# Side-chain changes in a nanobody directed at a HEPN domain

A binder at this site faced a mixed chemical problem: a largely helical surface on which acidic and basic side chains lay close together, interrupted by a small nonpolar patch. The target was a HEPN domain-containing protein from Bacillota, possibly one domain of it, and the binder was a 120-residue nanobody. All structures and outcomes were computed, and none was measured in an assay.

Target sequence: MNYWLDMGEYDLNTAKAMLDTKRYLYVGFMCHQVIEKMLKGSYVSQKEEVPPYTHNLAYLAELTGLTEEFTEDQRAFIRELRPLNIETRYPENKERIMQALDNEKCLEIYSKTKELSEWIQKRLRS

Starting nanobody: QVQLVESGGGLVQPGGSLRLSCAASGFSFRITSMSWVRQAPGEGFEWVSSISFVNITEDGDSAKGRFTTSRDDAKNTLYLQMSNLQPEDTGVYYCATEYDKGGRREFGSWGQGTQVTVSS

Backbone model:
């Protein structure tokens, strides 16, 4: 049983709900959480160990060996998710993120998150 | 294909101001982090500032307090507002796409640069 993949799928559904209700700050945050959990799920599937306690997506991608298999666009997207982990940010950064995110940005972020999540999961099932 | 075209450079007196622009095309600018980088005559590249696609900025030592980086996603344009320019700010200013490799800031695509000259 891969708890991380199940919770990542749950978070993807939550991101969609936030998008549909125009809660853009949380679209960004939930998309970060989706990929974090999918990478932790990949770690558990490969190594059968508890994943590191970290929110650093690039580091998790490197530990799982997925960085070398990512396209340049996927690696760039991993970087772009980094500021969206708002649980670790100053309040003023949260306000800047909230003001900068709109429907078009969130739709694109959500779509790329869904695609990358599906890509990771397909590799684990092969 | 990625294209970045800087403009707005020129000759300015010490204490003056300039606004640089970088027109971007061929990639999803609205979700891409961007940087300004400069090169003084006879020197290496110096990172000036960065702005994430959610408008969070980071400034290098040379930019702090004097330069403001901004972006207009509707126009696919990155800006650098420079004020209180001094002769040591002379150089070629580039815009670049930014990514993370092994925890270090790396630059992907670069523009051709725009010359800034500060002299009396």
């Amino acid at each position: 049983m891969n708890y991380w993949l199940d919770m990542g799928e749950y978070d993807l559904n939550t991101a969609k709900a936030m998008l549909d209700t125009k809660r853009y700050l949380y679209v960004g945050f939930m998309c970060h959480q989706v990929i974090e959990k999918m990478l932790k799920g990949s770690y558990v599937s490969q190594k059968e160990e508890v994943p590191p306690y970290t929110h650093n997506l690039a580091y998790l991608a490197e530990l799982t060996g997925l960085t070398e298999e990512f396209t340049e666009d996927q690696r760039a997207f991993i970087r772009e998710l980094r500021p969206l982990n708002i649980e670790t940010r100053y309040p003023e950064n949260k306000e800047r993120i909230m003001q900068a995110l709109d429907n078009e940005k969130c739709l694109e972020i959500y779509s790329k998150t869904k695609e990358l999540s599906e890509w990771i999961q397909k590799r684990l099932r092969s | 294909q990625v294209q970045l075209v800087e403009s707005g450079g020129g000759l300015v007196q010490p204490g003056g101001s300039l606004r640089l622009s970088c027109a971007a095309s061929g990639f999803s600018f609205r979700i891409t982090s961007m940087s300004w980088v400069r090169q003084a005559p006879g020197e290496g590249f110096e990172w000036v500032s960065s702005i994430s696609f959610v408008n969070i900025t980071e400034d290098g030592d040379s930019a702090k307090g004097r330069f403001t980086t901004s972006r207009d996603d509707a126009k696919n344009t990155l800006y650098l507002q420079m004020s209180n320019l001094q002769p040591e700010d002379t150089g070629v200013y580039y815009c670049a796409t930014e990514y993370d490799k092994g925890g270090r800031r790396e630059f992907g695509s670069w523009g051709q640069g725009t010359q800034v000259t500060v002299s009396s």

Numbering was sequential along each chain, without an antibody scheme. Every change was made in the nanobody, and each mutant was built from and compared with the incumbent, the best design up to that point.

## 1. I31L and N55G

I31 in CDR1 lay against target E108 and K112, while N55 in CDR2 grazed target R96 and A100. Predicted binding was essentially unchanged, and the starting design remained the incumbent. L31 met target K105 and E108, and binder S33 gained a hydrogen bond to target R79, but binder F53 lost its backbone hydrogen bond to K105. Gains and losses may have cancelled.

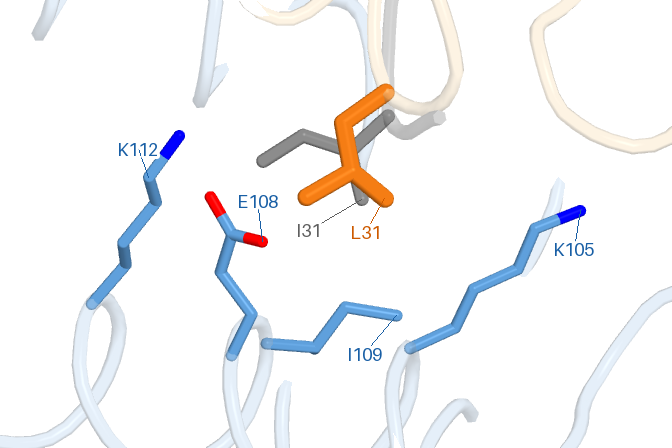
I31L beside target K105, E108 and K112, with the old side chain gray, the new one orange and target residues blue. Only one of the repeated predictions is pictured each time, with dashes for its possible hydrogen bonds; the text counts only contacts that most of the models share.

## 2. V54P and T57V

In CDR2, V54 sat in the nonpolar patch formed by target P83, I97, A100 and L101; T57 had no stable contact. The mutant underperformed in silico and was dropped. No reliable pose emerged. Proline may have distorted the loop at the patch, although T57V could also have contributed.

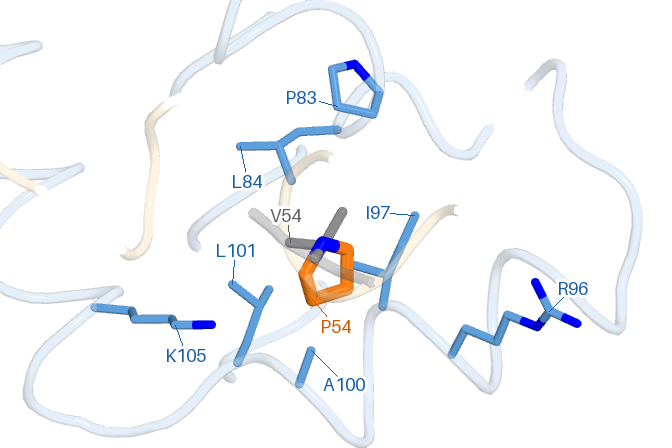
V54P, overlaid on the incumbent's pose, near target P83, I97, A100 and L101.

## 3. S28A and R30N

In CDR1, S28 hydrogen-bonded to target E108, and R30 formed a salt bridge with target E104 while resting against K105. Computed binding held about level, so the incumbent stayed. A28 and N30 still touched E108 and K105, respectively, without the two polar bonds. Those bonds seemed dispensable here, perhaps because water competed for them.

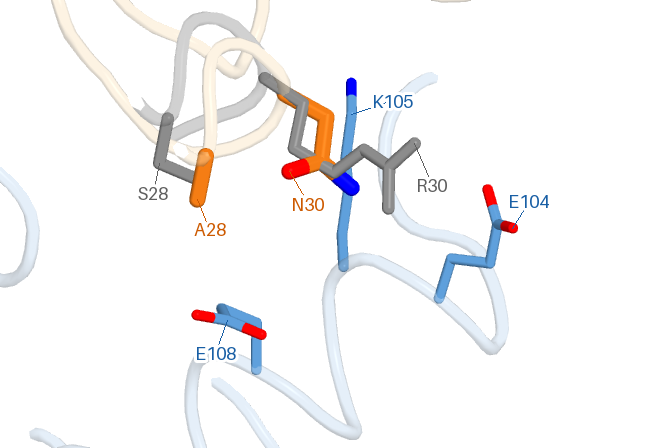
S28A and R30N near target E104, K105 and E108.

## 4. I31R and V54I

These changes put a charge at I31, beside target E108 and K112, and enlarged V54 in the nonpolar patch. Predicted binding was much weaker, and both were discarded. The pose was uncertain; repulsion from K112 and crowding of the patch were both possible causes.

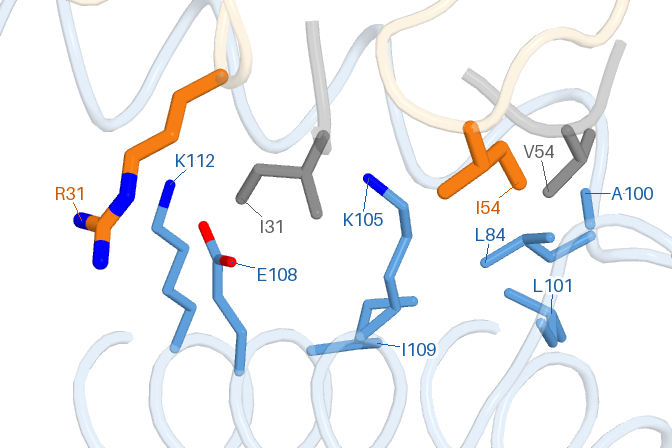
I31R and V54I near target A100, L101, E108 and K112.

## 5. F53L

F53 in CDR2 contacted target E80, L84 and I109, and its backbone hydrogen-bonded to target K105. The mutant outperformed the incumbent in silico and replaced it. L53 kept all these contacts except L84, and binder R30 gained contact with target E108. The smaller, flexible leucine probably fitted this recess better than a rigid ring.

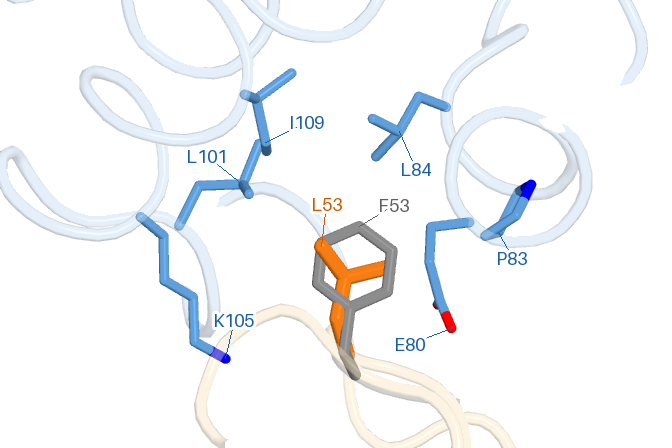
F53L among target E80, L84, K105 and I109.

## 6. D100I

D100 in CDR3 rested against target R79. Computed binding went down, and aspartate was retained. I100 still touched R79, so the contacts alone did not explain the decline. Removing a negative charge near target R79 and R82 was a plausible cause.

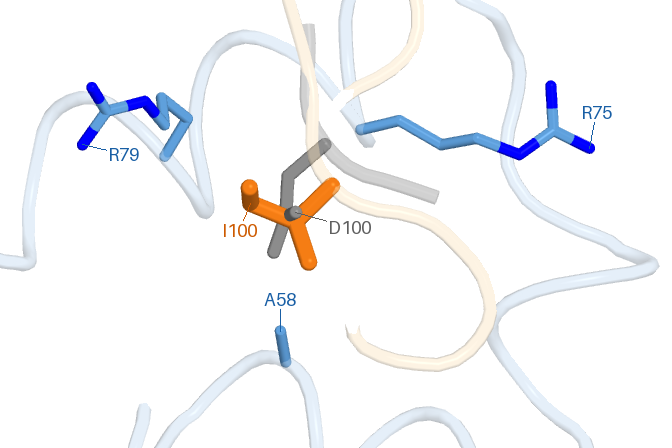
D100I near target A58, R75 and R79.

## 7. I31L and L53F

I31 contacted target K105, E108 and K112, while L53 lay against target E80 and I109. The mutant was expected to be a much weaker binder and was set aside. Its pose could not be assigned with confidence. Undoing F53L presumably contributed, but the size of the drop was unexplained, since L31 and F53 had coexisted in mutant 1.

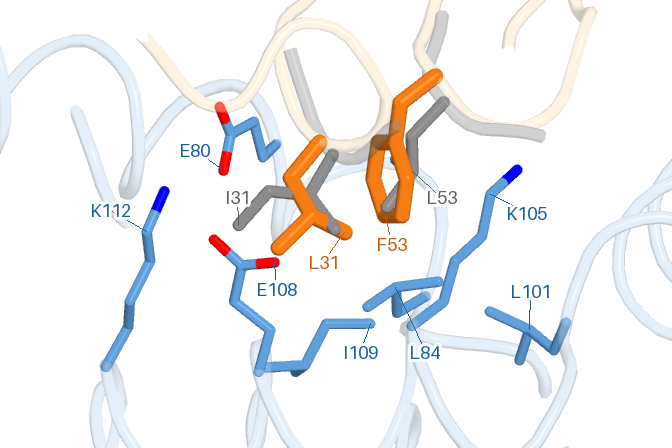
I31L and L53F near target E80, K105, I109 and K112.

## 8. R30L and I31Q

R30 now formed salt bridges with target E104 and E108, and I31 lay along target K105, E108 and K112. Computed binding fell sharply, leaving the incumbent in place. No dependable pose was found. Because position 30 had tolerated losing its charge in mutant 3, suspicion fell on polar Q31, though L30 could not be excluded.

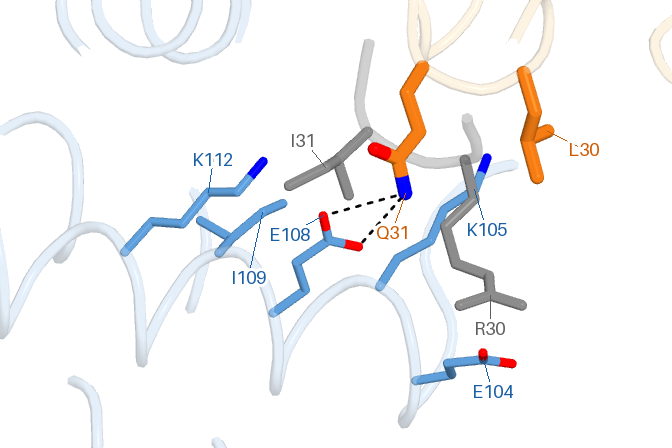
R30L and I31Q near target E104, K105, E108 and K112.

## 9. T32R and K101Y

T32 in CDR1 only brushed target E80, and K101 in CDR3 lay against target R75. Predicted binding was stronger, and both changes were carried forward. R32 reached target A76, while Y101 contacted target T67 and R75 and hydrogen-bonded to E68. Binder R30 lost its salt bridge to target E104. Added contact and the removal of a positive charge beside R75 may both have helped, but neither change was tested alone.

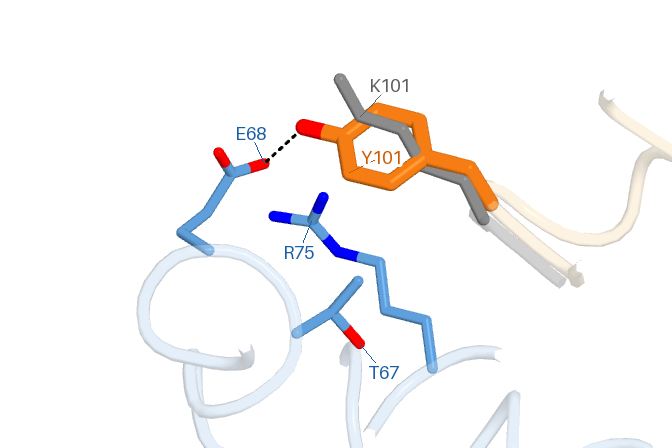
K101Y beside target T67, E68 and R75.

## 10. I31R and G102R

I31 still lay along target K105, E108 and K112, and G102 in CDR3 skimmed target E62. This mutant underperformed in silico and was not kept. R31 formed salt bridges with target D73 and E80, as did R102 with target E68, while binder R30 traded target E108 for D102 and E104. However, R31 sat near the like charge of K112 and no longer touched K105 or E108, which may have outweighed the new pairs.

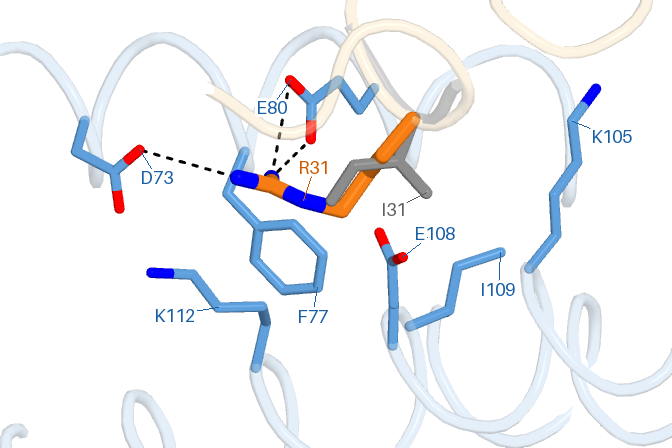
I31R among target D73, E80, K105, E108 and K112.

## 11. R30K and S52D

R30 touched target K105 and paired with E108; S52 in CDR2 had marginal contact with target P83. Computed binding went up, making this mutant the incumbent. K30 kept both contacts and added target E104, D52 settled against P83, and binder I31 reached target E80, although binder Y101 lost its hydrogen bond to target E68. Closer packing may have explained the gain, which could not be assigned to either change.

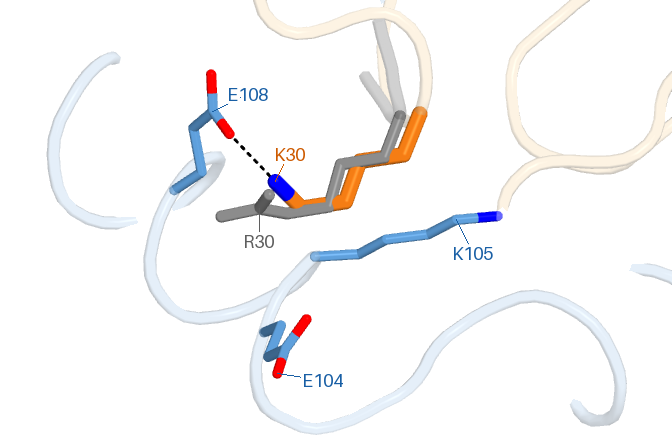
R30K beside target E104, K105 and E108.

## 12. D52Q and E98Q

D52 rested against target P83, and E98 in CDR3 formed a salt bridge with target R79. Predicted binding was far weaker, so both acids stayed. Q52 still met P83, but Q98 lost R79 and only grazed target E80. Salt bridges from binder R32 to E80 and from binder E58 to target R82 also vanished. Removing two negative charges probably disrupted the network around the target's arginines.

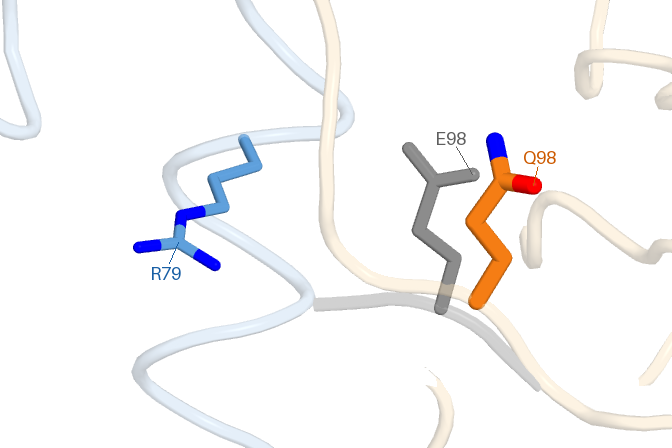
E98Q beside target R79.

## 13. N55G

N55 made only glancing contact with target R96 and A100. The mutant performed about as well as the incumbent in silico and was not adopted. G55 still brushed R96, suggesting that the asparagine side chain contributed little.

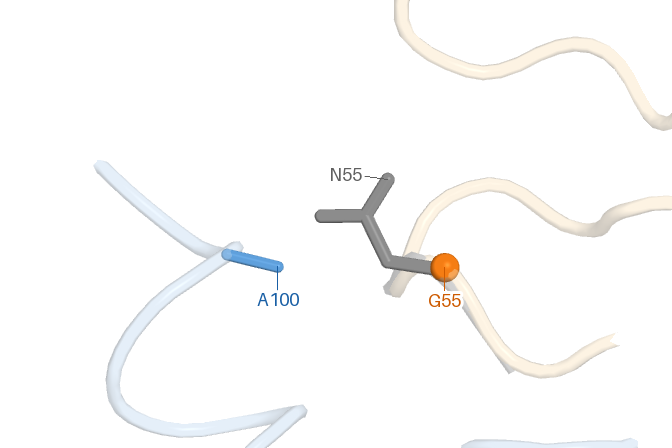
N55G near target A100.

## 14. R32Y and D52H

R32 contacted target A76 and formed a salt bridge with E80, while D52 lay against target P83. Computed binding dropped steeply, and neither change was kept. The model gave no trustworthy pose. Either ring might have fitted poorly, and tyrosine could not have maintained the salt bridge.

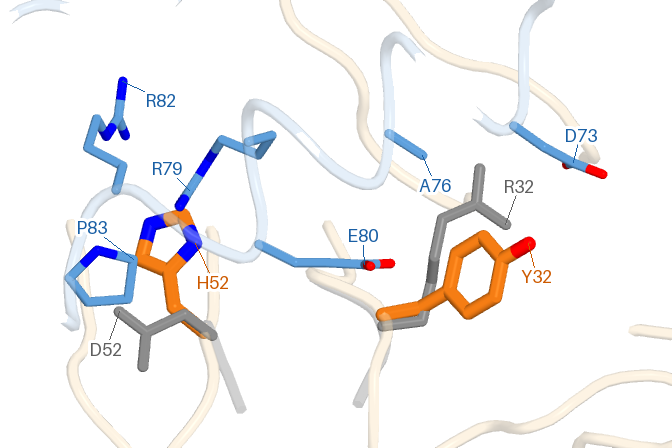
R32Y and D52H, overlaid on the incumbent's pose, near target A76, E80 and P83.

## 15. I31F and Y99F

I31 contacted target E80, K105, E108 and K112, and Y99 in CDR3 lay along target E72, R75 and A76. A much weaker binder was predicted, and the incumbent stood. F31 shifted from E80 and K112 toward target E104, binder S28 and K30 lost their bonds to E108, and F99 lost E72. The ring at position 31 may have displaced CDR1, though the missing hydroxyl at 99 could also have mattered.

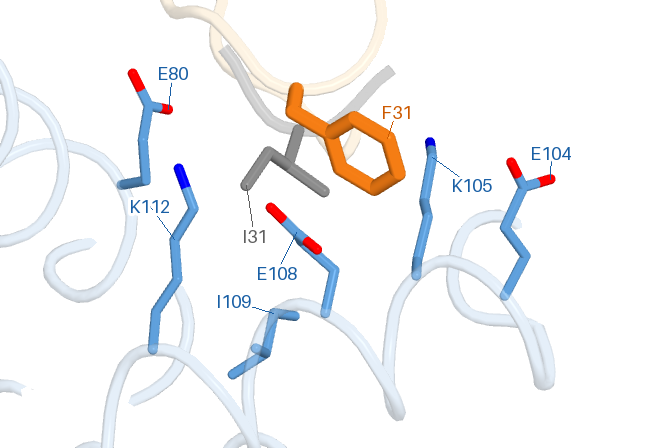
I31F near target E80, E104, E108 and K112.

## 16. G103N

G103 in CDR3 had no persistent target contact. Predicted binding was stronger, and the mutant became the incumbent. N103 only grazed target E62, too little to explain the gain; replacing glycine may have steadied the loop.

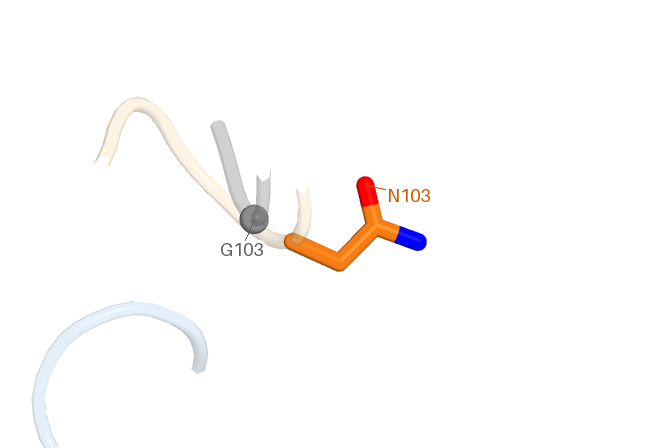
G103N, with no target residue close enough to be drawn.

## Final design and target preferences

Mutant 16 was the best overall, carrying R30K, T32R, S52D, F53L, K101Y and G103N. It far outperformed the starting design in silico, and its interface was modelled with confidence.

Final nanobody: QVQLVESGGGLVQPGGSLRLSCAASGFSFKIRSMSWVRQAPGEGFEWVSSIDLVNITEDGDSAKGRFTTSRDDAKNTLYLQMSNLQPEDTGVYYCATEYDYGNRREFGSWGQGTQVTVSS

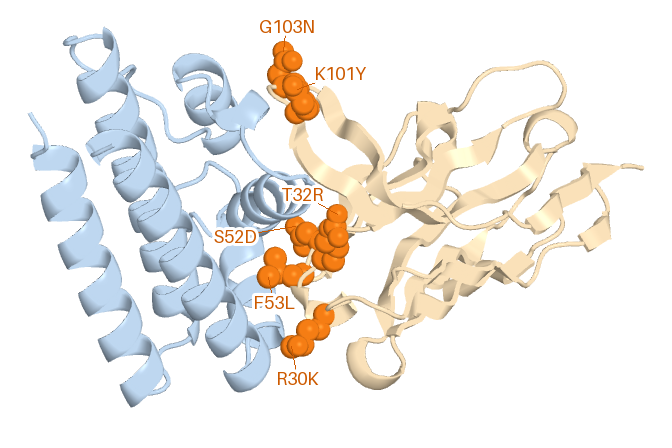
The final complex, with the target pale blue, the binder pale orange and side chains differing from the start as orange spheres.

The predictions favored compact aliphatic side chains at the core: binder I31 along target K105, E108 and K112, L53 against target I109, and V54 in the nonpolar patch. Around these, they favored complementary charges, with binder E58, E98 and D100 facing target R79 and R82, and binder K30 and R32 facing target E108 and E80, respectively. Binder Y99 and Y101 covered the surface around target R75, D52 met target P83, and asparagine was preferred to glycine at binder position 103.

The predictions disfavored phenylalanine at binder position 53 and isoleucine at 100. Mutants that removed other acids, replaced V54 or R32, or put charged, polar or aromatic residues at 31 also fared worse, although those changes came in pairs. Additional salt bridges alone did not ensure stronger predicted binding.